Scientist: What is the target, and where does the binder sit?

Colleague: It is a response regulatory domain-containing protein from a Nitrospirota bacterium. The binder, a nanobody, sits across a strand and neighbouring helices and loops. All structures and binding effects here are computed, not measured.

Scientist: The target sequence is: MSGERILIVEDEAIQGMAAKDVLAKDGYDVMPVPFTGEEAIELIEQSPPDLAIIDITLGDEIDGIQVARHLLKKHKVPIIYLTAHTDDETIDEAKKTEPFGFIYKPCEDRDLLKMVDEALKDTDT

The starting nanobody, numbered sequentially rather than by an antibody scheme, is: QVQLVESGGGLVQAGGSLRLSCTASGRRVGFLPIAWFRQAPGKERDRVSAIQGLNGQTWYHDSVKGRFTISRDNAKNTVYLQMNSLKPEDTAVYYCAADRAGVSDNPERYDYWGQGTQVTVSS

Backbone model:
């Protein structure tokens, strides 16, 4: 039923693959999981997703918020931030991208699926 | 963006009940985390109760536990605060507030606020 393309940007390989497995089992077309912001940007430039799940804190020079800003320059794609709690300043910067919402780790599979489903329904395209 | 509109305030005798409503409208209002704050004259805004967006987890200030109940109707994008066994010290302007990143006891963290509704509890 679903066929929407989902980008997951997560530098923790086990966590990224777990999220991919959950979404793929539910019928989403999950893109290869980049581990860096630079890889994410390359994937976006090749073919944009319908929705992006982005870990705010990536362990490299390009953080998740920068990936979101890059994506949003050319595409109206809902953003869901995935984070393990961070300081208020970082959350405030993330809010400027007007994301659909935030999921705090650890999260249950059903909450991830519910957030994705709602974000895809509530688009302003 | 998002607009929040409170209703249900008023004057009630001690021991009485009121139900406040907070309706969200605008862009992407599904599953918004919502908190109720209250402010008595000369005091700071204090968080009274909160409800998370996804899992519906609730929180209550100790002074209202057992008397107040927060609930959500997602189909109407409305959060309710049922206030029972009201006391004169519950008198305040009650505000609903929303933040996409979650609920906090710090009013400065909330991006969206209603205009407030007065609750007055007479002795």

What happens with L54D, D99G and R109K together?

Colleague: L54 in CDR2 rests against target I103, D111 and M115. In CDR3, D99 forms a salt bridge with target K95, and R109 with target D88 and D92. Predicted affinity falls sharply, with no reliable pose. Losing hydrophobic packing and a charge pair could both contribute.

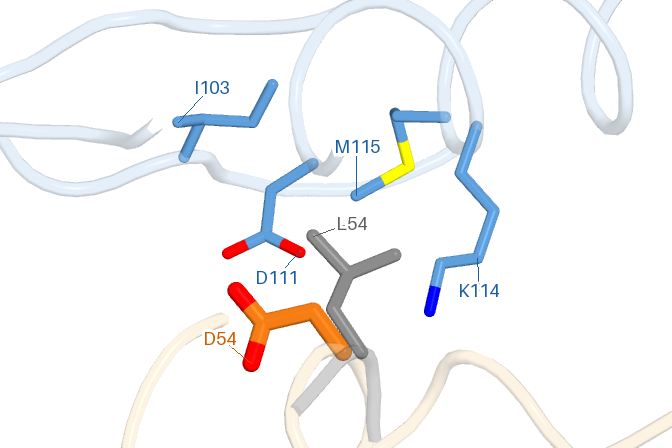
L54D overlaid on the starting pose, with the old side chain gray, the new orange, and target I103, D111, K114 and M115 blue. The close-ups each come from a single predicted structure, whose polar contacts are dashed; some don't hold up in repeat predictions, and the text doesn't count them.

Scientist: What about R28S, R109Y and D111Q?

Colleague: R28 in CDR1 hydrogen-bonds to the target's E98 backbone, R109 meets those two aspartates, and binder D111 pairs with target K95. This is a much poorer predicted binder, possibly because salt bridges disappear, though no single substitution can be blamed.

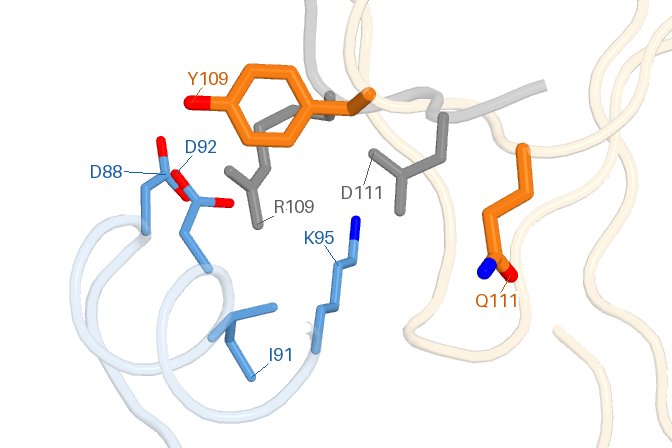
R109Y and D111Q beside target D88, I91, D92 and K95.

Scientist: And L54K, at the leucine touching target I103 and M115?

Colleague: Predicted affinity falls steeply. Despite target D111 nearby, this patch seems to prefer a hydrophobic side chain to either charge.

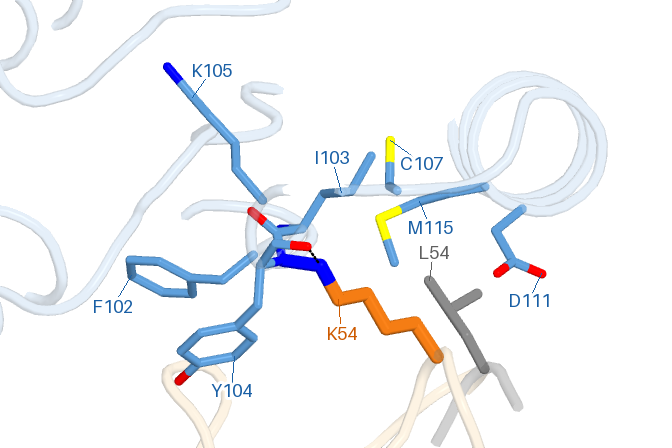
L54K near target I103, D111 and M115.

Scientist: What does D99T do to the pairing with target K95?

Colleague: The variant is a far poorer predicted binder. Threonine is uncharged, like the earlier glycine, which suggests that the salt bridge matters.

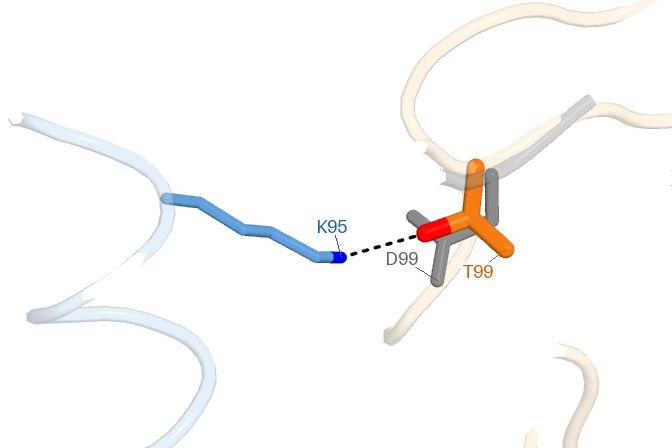
D99T beside target K95.

Scientist: How do F31L, R109K and D111N fare?

Colleague: F31 in CDR1 lies against target K114 and E118, while the other two residues make the salt bridges described. Predicted affinity rises, and this becomes the incumbent, the design carried forward. L31 also reaches target M115, perhaps fitting the helix better. K109 keeps both salt bridges, while N111 only grazes target K95. This variant alone cannot assign credit.

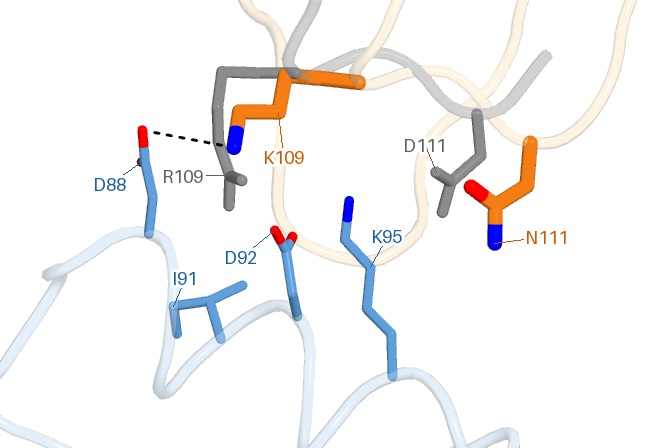
R109K and D111N with target D88, I91, D92 and K95.

Scientist: Suppose L31F restores the ring where leucine meets target K114, M115 and E118?

Colleague: Predicted affinity falls a long way, and the pose becomes uncertain. In this background, leucine apparently suits the helix better.

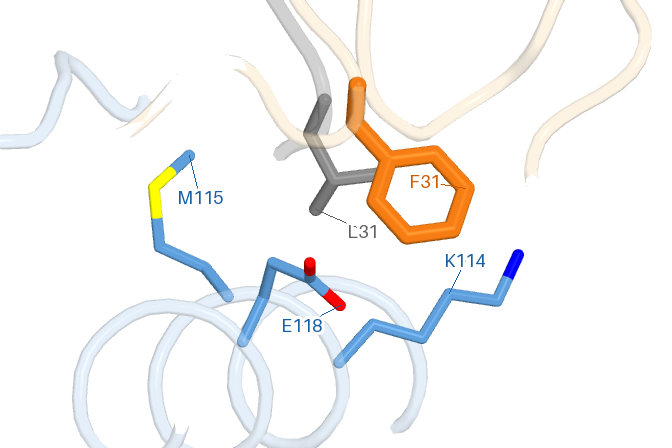
L31F against target K114, M115 and E118.

Scientist: And N111D, where asparagine grazes target K95?

Colleague: Predicted affinity is about unchanged, so N111 stays. The salt bridge returns but seems dispensable, perhaps because binder D99 already pairs with that lysine.

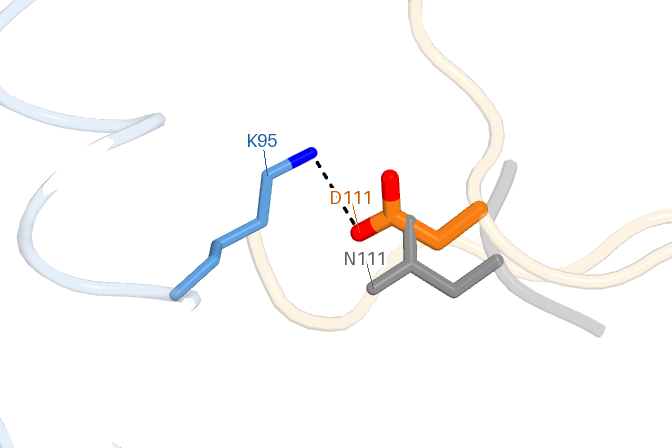
N111D beside target K95.

Scientist: What if L31F and N111D come with Y110W?

Colleague: L31 and N111 sit as before, and Y110 in CDR3 has no lasting target contact. Predicted affinity holds roughly level, and the incumbent stays. F31 loses target M115, binder D111 regains its salt bridge, and W110 remains off the target. The cost of phenylalanine evidently depends on the surrounding sequence.

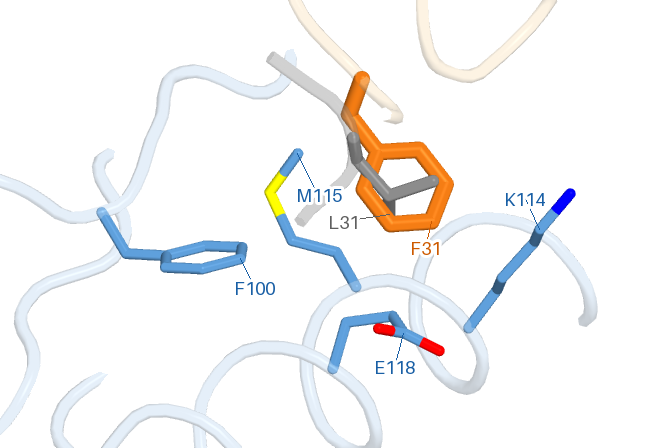
L31F with target F100, K114, M115 and E118.

Scientist: And L31F and N111D with G53W?

Colleague: G53 in CDR2 just brushes target K114. The result is a much poorer predicted binder, with no dependable pose. Tryptophan may crowd the helix, but L31F could also be responsible.

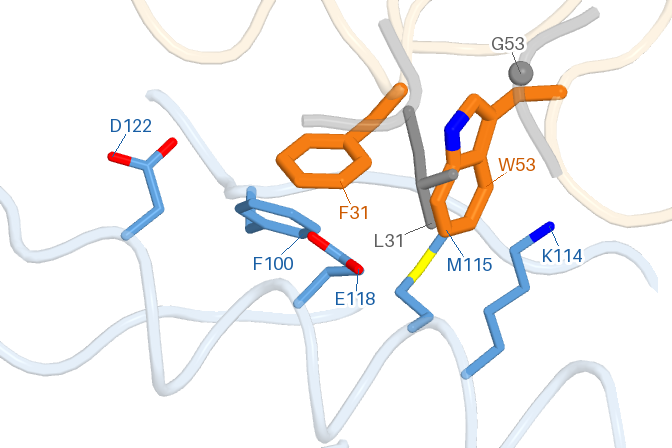
L31F and G53W near target F100, K114, M115, E118 and D122.

Scientist: How about G30L, in CDR1?

Colleague: That glycine lightly touches target F100 and E118. Predicted affinity falls heavily. There may be no room for leucine, or the loop may need glycine's flexibility.

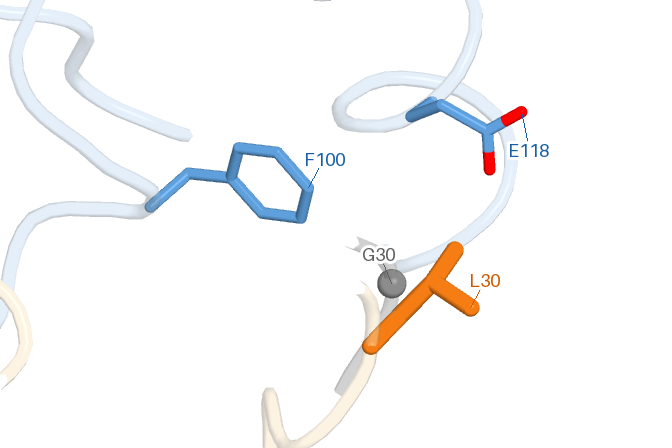
G30L beside target F100 and E118.

Scientist: What does R100F do in CDR3?

Colleague: R100 hydrogen-bonds to the target backbone at P99 and F100. Phenylalanine makes a far poorer predicted binder. Its ring cannot donate those bonds and may fit badly.

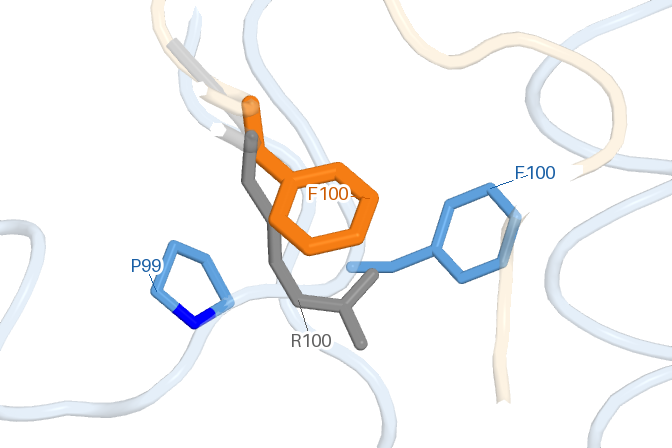
R100F beside target P99 and F100.

Scientist: And R100N, at the same backbone contacts?

Colleague: Predicted affinity again falls sharply. Asparagine can donate hydrogen bonds, but is probably too short to replace arginine's and offers little packing instead.

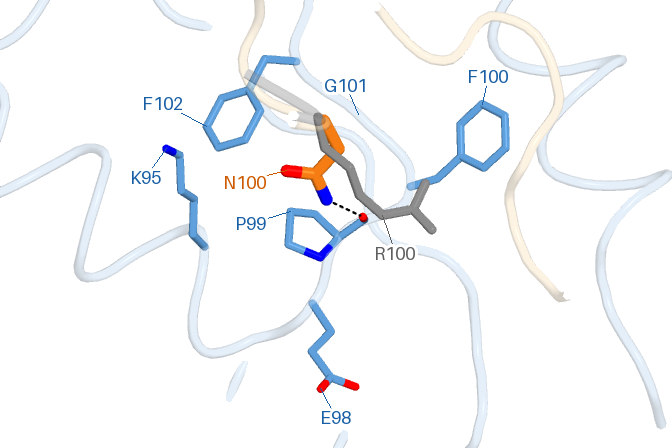
R100N near target K95, P99, F100 and F102.

Scientist: What about L31Y, where leucine rests on target K114, M115 and E118?

Colleague: It is a much poorer predicted binder. As with L31F alone, an aromatic ring seems hard to accommodate in this incumbent.

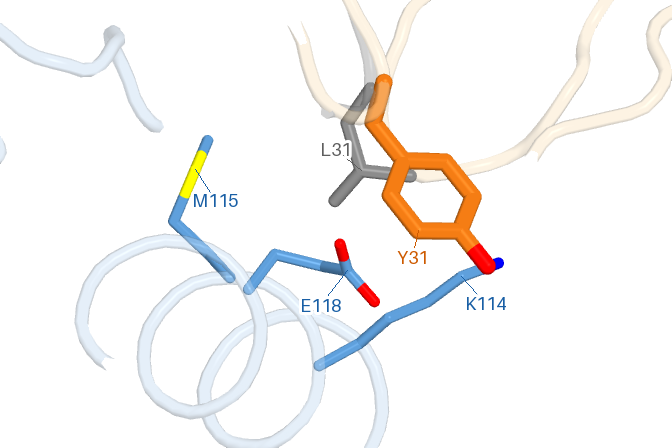
L31Y against target K114, M115 and E118.

Scientist: How do L31F, R100I and Y110W behave together?

Colleague: They replace the leucine on the helix, the arginine bonded to the target backbone, and the tyrosine outside the interface. Predicted affinity rises, making this the incumbent. The pose shifts. I100 nestles against target K95, P99 and F102, F31 meets target K114 and E118, and W110 makes no stable contact. Binder R27 and R28 gain salt bridges to target D122. Branched hydrophobic packing may compensate for the lost hydrogen bonds, but R100I is never tested alone.

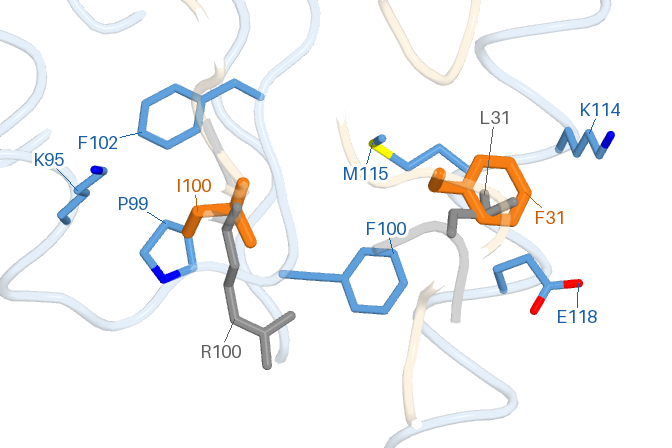
R100I and L31F with target K95, P99, F102, K114 and E118.

Scientist: What happens when D99E lengthens the partner of target K95?

Colleague: Predicted affinity falls, so D99 stays. E99 keeps the salt bridge, but among other rearrangements binder R28 loses its pairing with target D122. Charge alone seems insufficient, and aspartate's shorter reach may position the loop better.

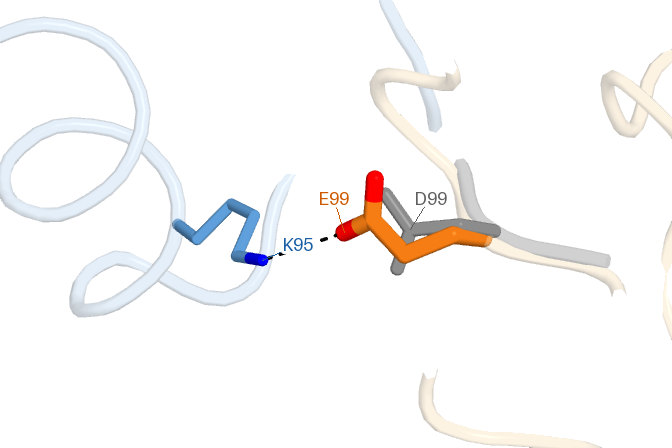
D99E beside target K95.

Scientist: And P33A, in CDR1?

Colleague: P33 has no persistent target contact. The variant is a better predicted binder and becomes the incumbent. A33 also stays off the target. Binder R27 gains target F100 and F31 gains target M115, while the bridges to target D122 and I100's contact with target K95 disappear. Direct contacts do not explain the gain, though removing proline may let the loop settle differently.

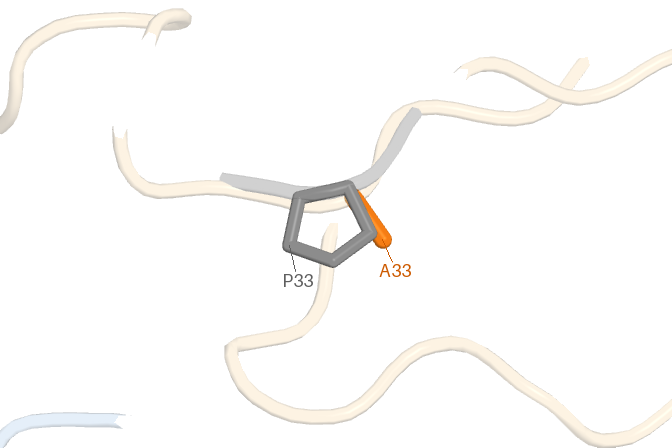
P33A, with no target residue close enough to draw.

Scientist: Which design is best overall?

Colleague: This incumbent, a far better predicted binder than the start. It carries P33A, R100I, R109K, Y110W and D111N: QVQLVESGGGLVQAGGSLRLSCTASGRRVGFLAIAWFRQAPGKERDRVSAIQGLNGQTWYHDSVKGRFTISRDNAKNTVYLQMNSLKPEDTAVYYCAADIAGVSDNPEKWNYWGQGTQVTVSS

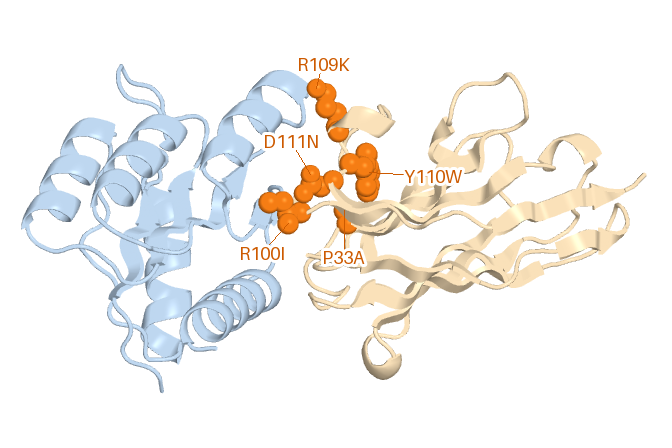
The final complex, with the target pale blue, the binder pale orange and side chains changed from the start as orange spheres.

Scientist: So what does this target want from a binder?

Colleague: The predictions favor hydrophobic packing flanked by matched charges. Binder L54 covers target I103 and M115, while binder I100, A101 and V103 lie along target F102 and Y104, with A101 adding a backbone hydrogen bond. Position 31 takes a hydrophobic side chain against the helix, leucine or phenylalanine depending on the surrounding sequence. Aspartate is favored at 99, facing target K95, and lysine or arginine at 109, facing target D92. Alanine is preferred to proline at 33, and an acid at binder position 111 looks optional.

The predictions argue against charge at 54, neutralizing or lengthening D99, tyrosine at 31, phenylalanine or asparagine at 100, and bulk at G30 and possibly G53.